# Nanobody changes against a YceI-like protein

A single histidine sits on a strand of the target, with helices and loops forming the rest of the site around it. The target is a lipid/polyisoprenoid-binding YceI-like domain-containing protein from the Telluria group, possibly just one domain of it, and the binder is a 113-residue nanobody.

Target sequence: MVAGDSLVAITVRRGGPLARMGHDHVVATRQLEGFVDLDQGRTELRFRLDQLTVDEAALRKEAGLDTQPSLDAIDGTRRNMFSKVLQAQAHPWVLVRAAFEAGTKDRLRAEITLHGVTREYKVPLHLREEGATVLASGTFTVRQTDFGITPFAVFGGALAVKDELELRFAISARR

Starting nanobody: QVQLVESGGGLVQPGRSLRLSCAASGYTLEDKDIAWYRQAPGKQRELVASIIPPFGEIYADSVKGRFTISRDNGKNTVYLQMNSLKPEDTAVYYCNVIDTNYWGQGTQVTVSS

Predicted starting complex, target first:
């Protein structure tokens, strides 16, 4: 069973010629549902898009983001992300099914469903077993366009969110 | 039909304040990307301030700390509060829904002794 101290954090970076005028963002969830099956070497996880936090100060610091957006900007980012970019009313869940690659415990084959589209990624991880607890952590990149999502852009693309999303996970599960 | 109407311009002395309004009809401004631009005689139109939900409020360097963009959803109106006005702020001010052809007709701001 996935523990409540688990975290998925996603760093969203800005790009384009006017990038200095914008902000990077971190979105995160600790509200993960699912299981890890060590005997079969697989996991199934899900979380809701409406449970994502935006720009927690501690997570921004860990990601090296020096600025702190105002509360109004955070609220606006959350609404834009939820309604316009992710279309979360139609696709409220992110689903993950993953298994170890054959012959290793250092990499997962992960199927991620987001925005109604499923894509496969090879995800490196560090796995640690501590009694009844399994701790899995790692980072990897996905592209919004892999899921049929158009990254946000303004001023004809001169200020935009990068297609690449930097994911960090720290999953704790108990037998 | 979409219409944006700017108002609140006028002639003021340096150091004074004005508040510009951009009221929309036929279009809901809430959560939209809205900008104020200005154009002085003989100059190109320049971005002054914008309110862009993913990035918050963005200001030209020349107006930072003096101008504030805001939005009143109940009135479907975006504002530009202009404090500490300088002669260099003299221009026609336009509101725009960013990356669309929706523009107002402009309001004149003149800052002069």
């Amino acid at each position: 069973m996935v523990a409540g101290d688990s975290l998925v954090a996603i760093t969203v970076r800005r790009g384009g010629p006017l990038a200095r005028m914008g902000h990077d963002h971190v979105v995160a969830t600790r509200q993960l549902e699912g299981f890890v099956d060590l005997d079969q070497g697989r996991t199934e996880l899900r979380f809701r898009l409406d449970q994502l936090t935006v720009d927690e100060a501690a997570l921004r610091k860990e990601a090296g983001l020096d600025t702190q957006p105002s509360l109004d900007a955070i609220d606006g980012t959350r609404r834009n992300m939820f309604s316009k970019v992710l279309q979360a009313q139609a696709h409220p869940w992110v689903l993950v099914r993953a298994a170890f690659e054959a012959g290793t415990k250092d990499r997962l084959r992960a199927e991620i469903t987001l925005h109604g589209v499923t894509r496969e990624y090879k995800v490196p991880l560090h796995l640690r077993e501590e009694g009844a607890t399994v701790l899995a952590s790692g980072t990897f990149t996905v592209r919004q366009t892999d899921f049929g999502i158009t990254p946000f852009a303004v001023f004809g693309g001169a200020l935009a969110v990068k297609d690449e999303l930097e994911l960090r996970f720290a999953i704790s599960a108990r037998r | 039909q979409v219409q944006l109407v700017e108002s609140g311009g006028g002639l003021v002395q340096p150091g004074r304040s004005l508040r510009l309004s951009c009221a929309a009809s036929g279009y809901t401004l809430e959560d939209k990307d809205i900008a104020w631009y200005r154009q002085a005689p003989g100059k190109q139109r320049e971005l002054v301030a914008s309110i862009i939900p993913p990035f918050g409020e963005i200001y030209a360097d020349s107006v930072k700390g003096r101008f504030t963009i805001s939005r009143d959803n109940g009135k479907n109106t975006v504002y530009l509060q202009m404090n500490s006005l300088k002669p260099e702020d003299t221009a026609v001010y336009y509101c725009n829904v960013i990356d669309t052809n929706y523009w107002g007709q402009g309001t004149q701001v003149t800052v002069s002794s």

Numbering runs sequentially along each chain and follows no antibody scheme. Every structure and outcome here reflects how a prediction model sees the interface, and none is measured at the bench. Each variant is compared with its parent, the best design so far. The starting nanobody has no reliable predicted placement on the target.

## G56->N and D99->S

With G56->N in CDR2 and D99->S in CDR3, the nanobody is predicted to bind worse. One change gives a flexible glycine position a polar side chain, and the other removes a negative charge. Neither parent nor variant docks convincingly, so contacts cannot explain the result. Both changes are dropped.

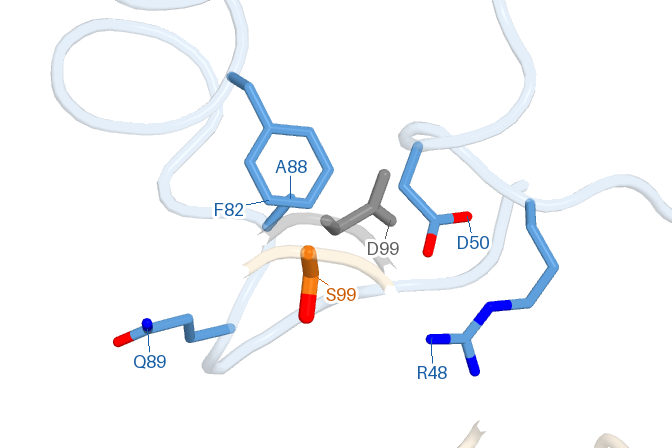
D99->S is shown with the old binder laid onto the new pose, the old side chain in gray, the new one in orange, and target R48, D50, F82, A88 and Q89 in blue. Dashes in these pictures mark polar contacts in a single prediction; only those that persist from model to model count as bonds in the text.

## I98->F

The modelled interaction gets weaker with I98->F in CDR3. An aromatic ring replaces a branched aliphatic side chain, but the placement remains too uncertain to suggest a cause. The starting design stays the parent.

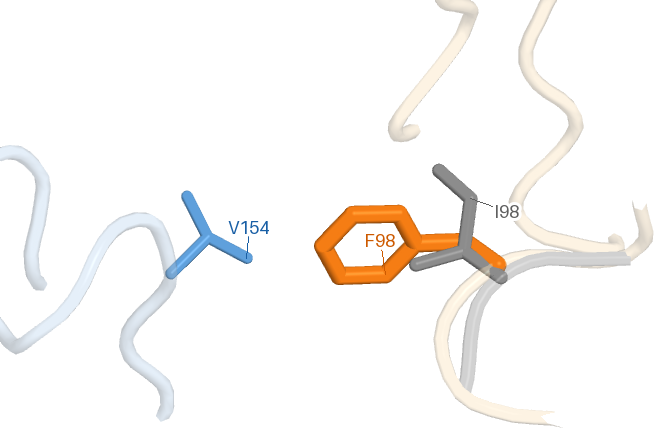
I98->F appears beside target V154, with the old binder laid onto the new pose.

## P54->L and F55->W

Changing two CDR2 neighbors, P54->L and F55->W, gives a variant predicted to bind far more tightly. A defined interface now appears. Binder L54 rests against target H25, V85 and F152, and its backbone hydrogen-bonds to that histidine. Binder W55 lies among target loop residues R14, G22, H23, F152, V154, L159, A160 and V161. Its backbone hydrogen-bonds to target H23, while its side chain bonds to that residue's backbone.

Tryptophan plausibly suits this largely nonpolar pocket because it combines a broad ring surface with an NH donor, which phenylalanine lacks. Leucine offers more reach than proline and frees the backbone. This variant cannot divide the credit between them, and both enter the new parent.

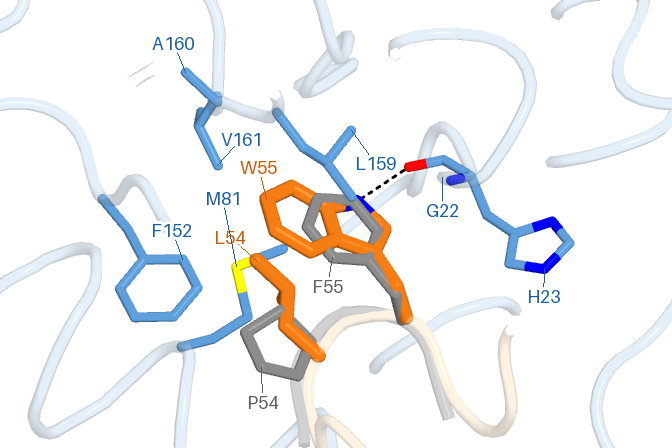
P54->L and F55->W are shown with target G22, H23, M81, F152, L159, A160 and V161.

## L54->N

After L54->N, the nanobody is predicted to bind much more weakly. The parent's leucine contacts target H25, V85 and F152, whereas the variant has no dependable placement. Asparagine is close to leucine in size, so the likely problem is a polar amide in a spot suited to hydrocarbon. L54 stays.

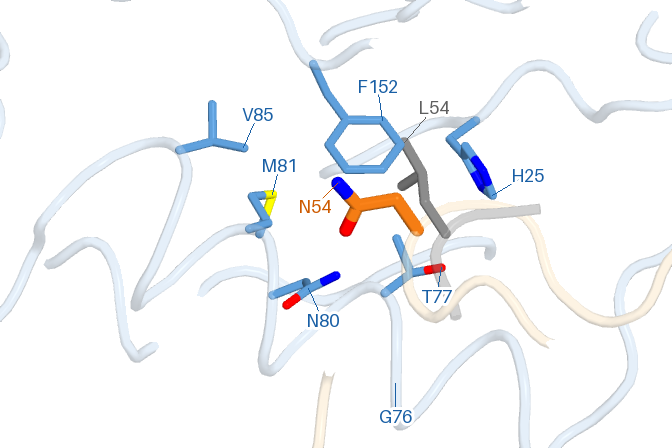
L54->N is drawn among target H25, T77, N80, M81, V85 and F152.

## W55->L

W55->L makes the modelled interaction much weaker. Leucine still touches target F152, L159 and A160 and has a backbone-to-backbone hydrogen bond with H23. However, it loses the side-chain hydrogen bond and the packing against target R14, G22, H23, V154 and V161.

Binder L54 also shifts its packing from target H25 and V85 to T77 and N80, and a new salt bridge from binder E30 to target R79 does not compensate. Leucine appears too small to fill the pocket and hold its neighbor in place. The parent keeps W55.

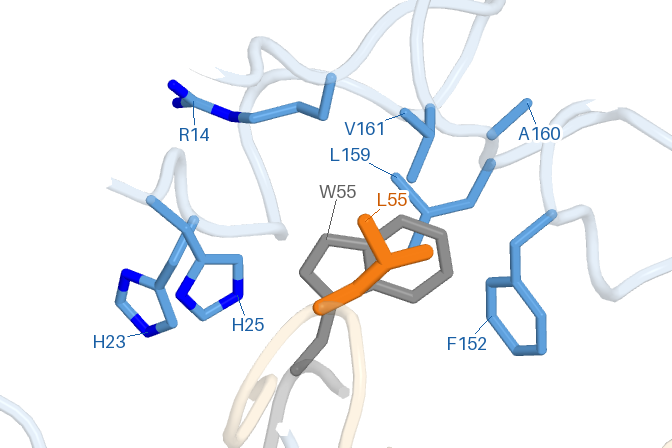
W55->L is shown with target R14, H23, H25, F152, L159, A160 and V161.

## L54->G and G56->L

The variant carrying L54->G and G56->L is predicted to bind far worse. It no longer settles into a reliable orientation. Glycine removes the side chain that meets target H25, V85 and F152, while the new leucine occupies a position with no consistent target contact in the parent. Lost packing is a likely cause, though the loop may also need glycine's flexibility at position 56. Neither change is kept.

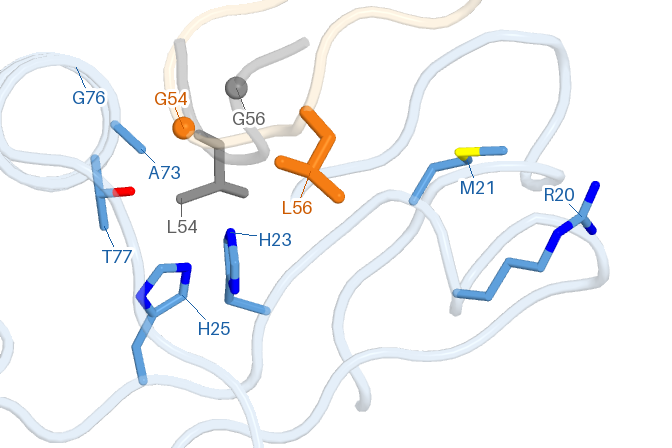
L54->G and G56->L appear with target R20, M21, H23, H25, A73, G76 and T77.

## D99->P

Predicted binding weakens with D99->P in CDR3. The parent's aspartate lies against target V154 and hydrogen-bonds to the backbone of target F155, while proline makes no lasting contact. Its ring cannot accept a hydrogen bond and restricts the backbone, which may pull this part of CDR3 off the target loop. D99 remains.

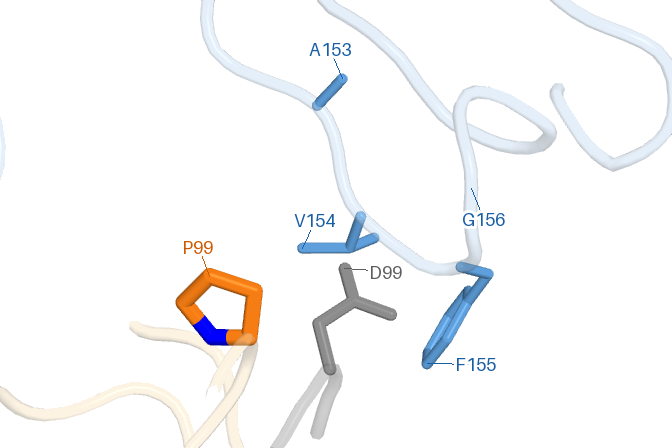
D99->P is shown beside target A153, V154, F155 and G156.

## S50->F and L54->Y

Together, S50->F and L54->Y in CDR2 leave the modelled interaction far weaker. In the parent, S50 only grazes target F155, and L54 fits against target H25, V85 and F152. The variant cannot be placed with confidence. Two larger aromatic side chains may crowd the interface, but either could be responsible, and both are discarded.

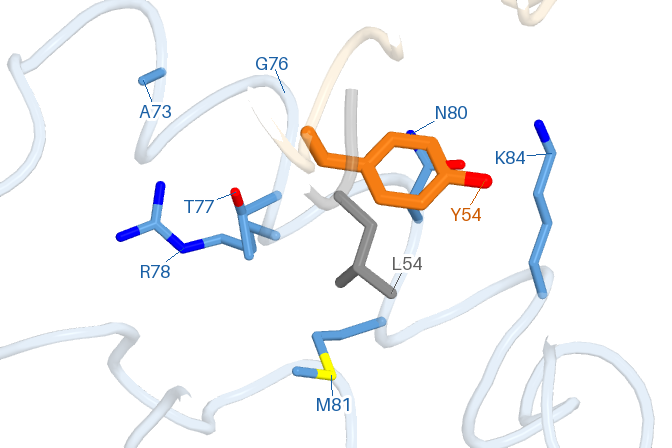
L54->Y is drawn near target G76, T77, N80, M81 and K84, with the variant laid onto the parent's pose.

## D31->E and D99->F

With D31->E in CDR1 and D99->F in CDR3, the design is predicted to bind much worse. The parent's D31 forms a salt bridge with target R79 and a backbone hydrogen bond to target K84, while its D99 engages target V154 and F155. The variant has no trustworthy pose to compare. Glutamate keeps the charge but extends it outward, and phenylalanine replaces a charge with bulk. Their effects cannot be separated, and the parent stands.

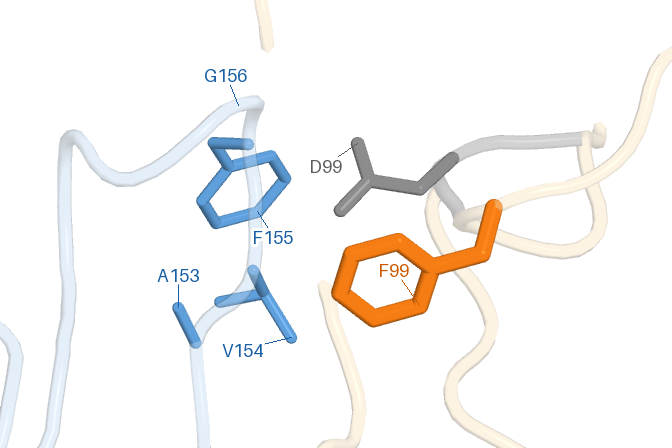
D99->F appears beside target A153, V154, F155 and G156, with the variant laid onto the parent's pose.

## T100->I

The modelled interaction gets stronger with T100->I in CDR3. Neither threonine nor isoleucine touches the target consistently, so the effect seems indirect. Binder D99 gains a salt bridge with target K84 and gives up its hydrogen bond to the backbone of target F155. That phenylalanine now packs against binder S50 instead of binder I52.

The more hydrophobic side chain may alter how CDR3 sits, although the contacts do not establish this. I100 is carried forward.

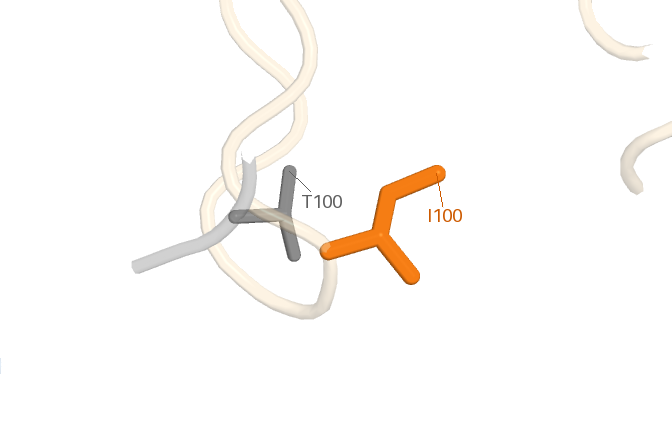
T100->I is shown with the old binder laid onto the new pose and no target residue near enough to draw.

## D33->N and E57->K

Combining D33->N in CDR1 with E57->K in CDR2 leaves predicted binding essentially unchanged. Binder residue 33 loses its salt bridge with target K84 but stays against target F152. Residue 57 has no stable target contact with either charge. Elsewhere, the backbone of binder D31 gains a hydrogen bond to target N80, and binder I52 regains target F155. The gains may offset the loss, and the parent is retained.

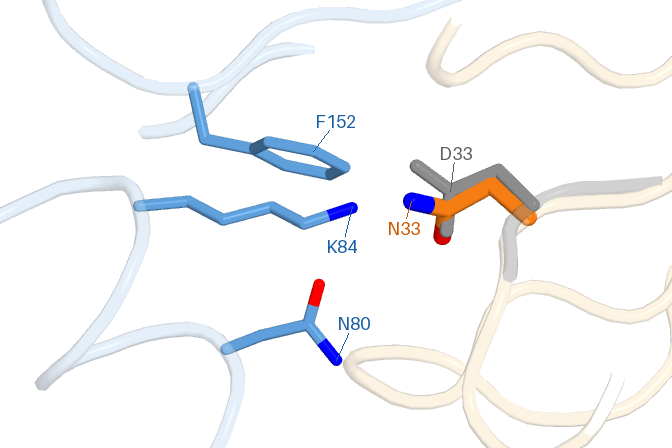
D33->N is drawn with target N80, K84 and F152.

## I52->L

I52->L in CDR2 yields a nanobody predicted to bind far more weakly. Isoleucine contacts target F152, whereas leucine contacts target F155, and binder S50 loses its own packing on F155. The two side chains are isomers, which points to shape: branching close to the backbone may be what directs isoleucine toward target F152. I52 stays.

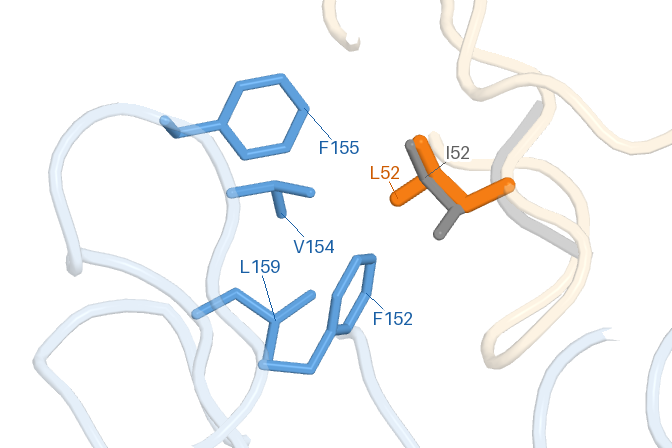
I52->L is shown among target F152, V154, F155 and L159.

## K32->A and D33->N

The CDR1 pair K32->A and D33->N gives a variant predicted to bind better. Binder K32 only brushes target K84, and alanine has no persistent contact. Binder N33 exchanges the aspartate's salt bridge with target K84 for a hydrogen bond to target N80, still resting on F152. The backbone of binder D31 also bonds to target N80, and binder I52 adds target V154 and F155.

Removing a lysine near target K84 may ease charge repulsion. Since D33->N brings no net gain alongside E57->K, K32->A may matter here, but neither change is tested alone. Both join the parent.

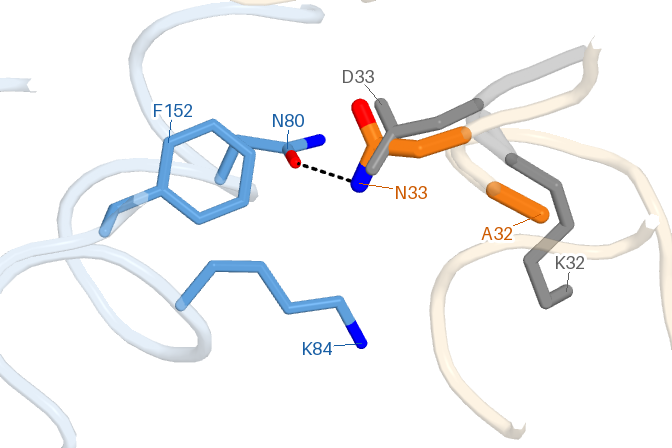
K32->A and D33->N appear with target N80, K84 and F152.

## I58->V

Shortening a CDR2 side chain through I58->V weakens the modelled interaction. Isoleucine spans target M21 and F155, while valine, one carbon smaller, reaches only M21. Binder D31 gains a backbone hydrogen bond to target K84, apparently too little to replace the contact with the aromatic ring. The parent keeps I58.

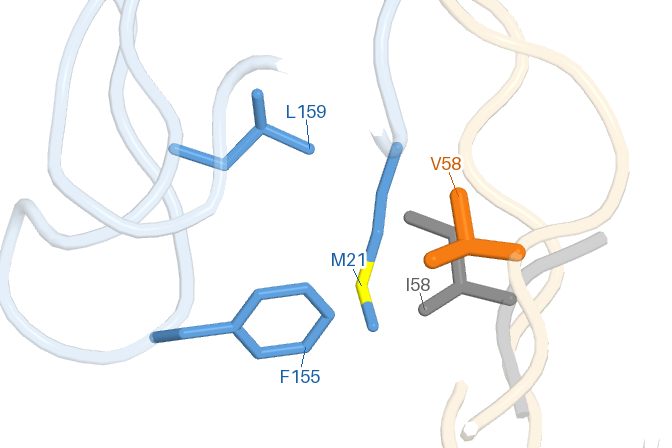
I58->V is shown beside target M21, F155 and L159.

## L54->P

When L54->P restores the starting residue, the nanobody is predicted to bind far worse. Leucine in this parent contacts target H25, M81, V85 and F152. Proline preserves the backbone hydrogen bond to target H25 but packs only against N80 and F152. Binder P53 also loses its backbone hydrogen bond to target T77 and its contact with N80, and binder I58 leaves target F155.

A new backbone bond from binder D31 to target K84 does not make up for this. The single change shows that leucine matters to the prediction even with W55 present, probably through both packing and loop shape. L54 is retained.

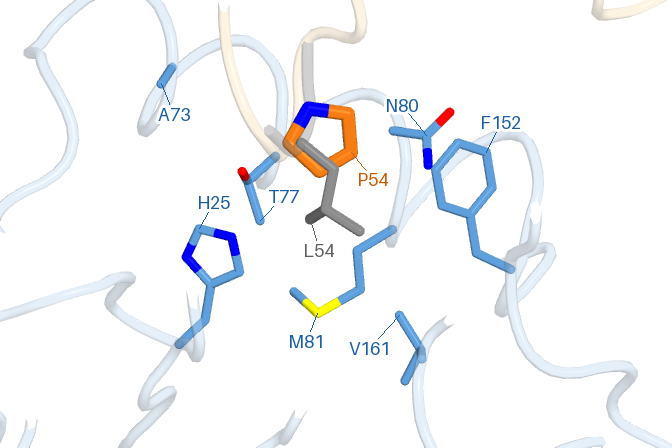
L54->P is drawn among target H25, T77, N80, M81, F152 and V161.

## D31->E and L54->A

The modelled interaction gets much weaker with D31->E and L54->A. Binder E31 keeps the packing and salt bridge with target R79 but loses the backbone hydrogen bond to target N80. Binder A54 holds only its backbone bond to target H25, and binder P53 again lets go of target T77 and N80.

The loss of leucine's packing fits the other results at position 54, though glutamate may share the blame. Neither change is adopted.

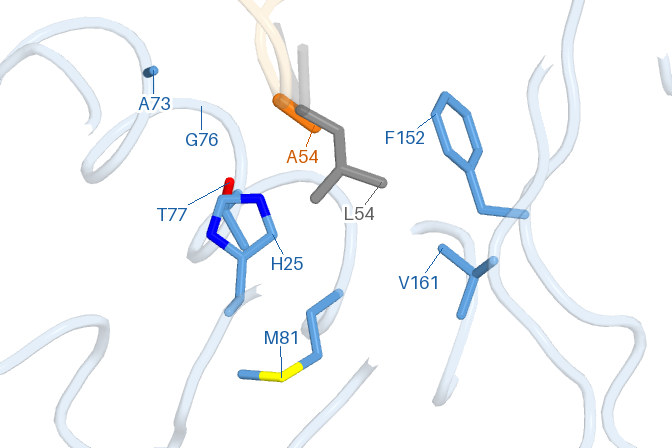
L54->A appears with target H25, G76, T77, M81, F152 and V161.

## The resulting design

The best design carries K32->A, D33->N, P54->L, F55->W and T100->I. It has a confidently modelled interface and is predicted to bind far better than the starting nanobody.

Final sequence: QVQLVESGGGLVQPGRSLRLSCAASGYTLEDANIAWYRQAPGKQRELVASIIPLWGEIYADSVKGRFTISRDNGKNTVYLQMNSLKPEDTAVYYCNVIDINYWGQGTQVTVSS

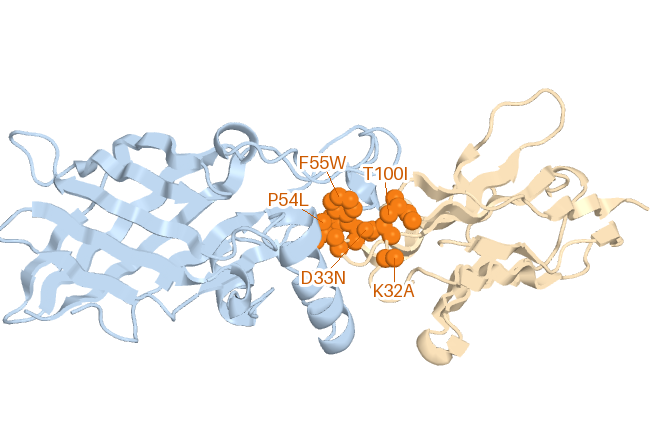
The whole complex is shown with the target in pale blue, the binder in pale orange, and side chains that differ from the start as orange spheres.

## What this target wants from a binder

The predictions favor a closely fitted hydrophobic CDR2. Binder position 55 does best with tryptophan, which fills the pocket between the target's loops and hydrogen-bonds to the backbone of target H23. Position 54 favors leucine against target H25, M81, V85 and F152. Isoleucine suits position 52, against target F152, V154 and F155, and position 58, between target M21 and F155.

Polar contacts border this core. Binder D31 and D99 pair with target R79 and K84, binder N33 hydrogen-bonds to target N80, and the untested framework residue D61 pairs with target R20. Away from direct contact, the predictions favor isoleucine at binder position 100, and alanine at 32 when it accompanies N33.

They argue against asparagine or proline at binder position 54, leucine at 52 or 55, valine at 58, and proline at 99. Glycine, alanine and tyrosine at 54, glutamate at 31, and serine or phenylalanine at 99 also fare poorly, though only tested in pairs. Hydrophobicity alone is not enough in these models, since even a shifted branch or one missing carbon weakens predicted binding.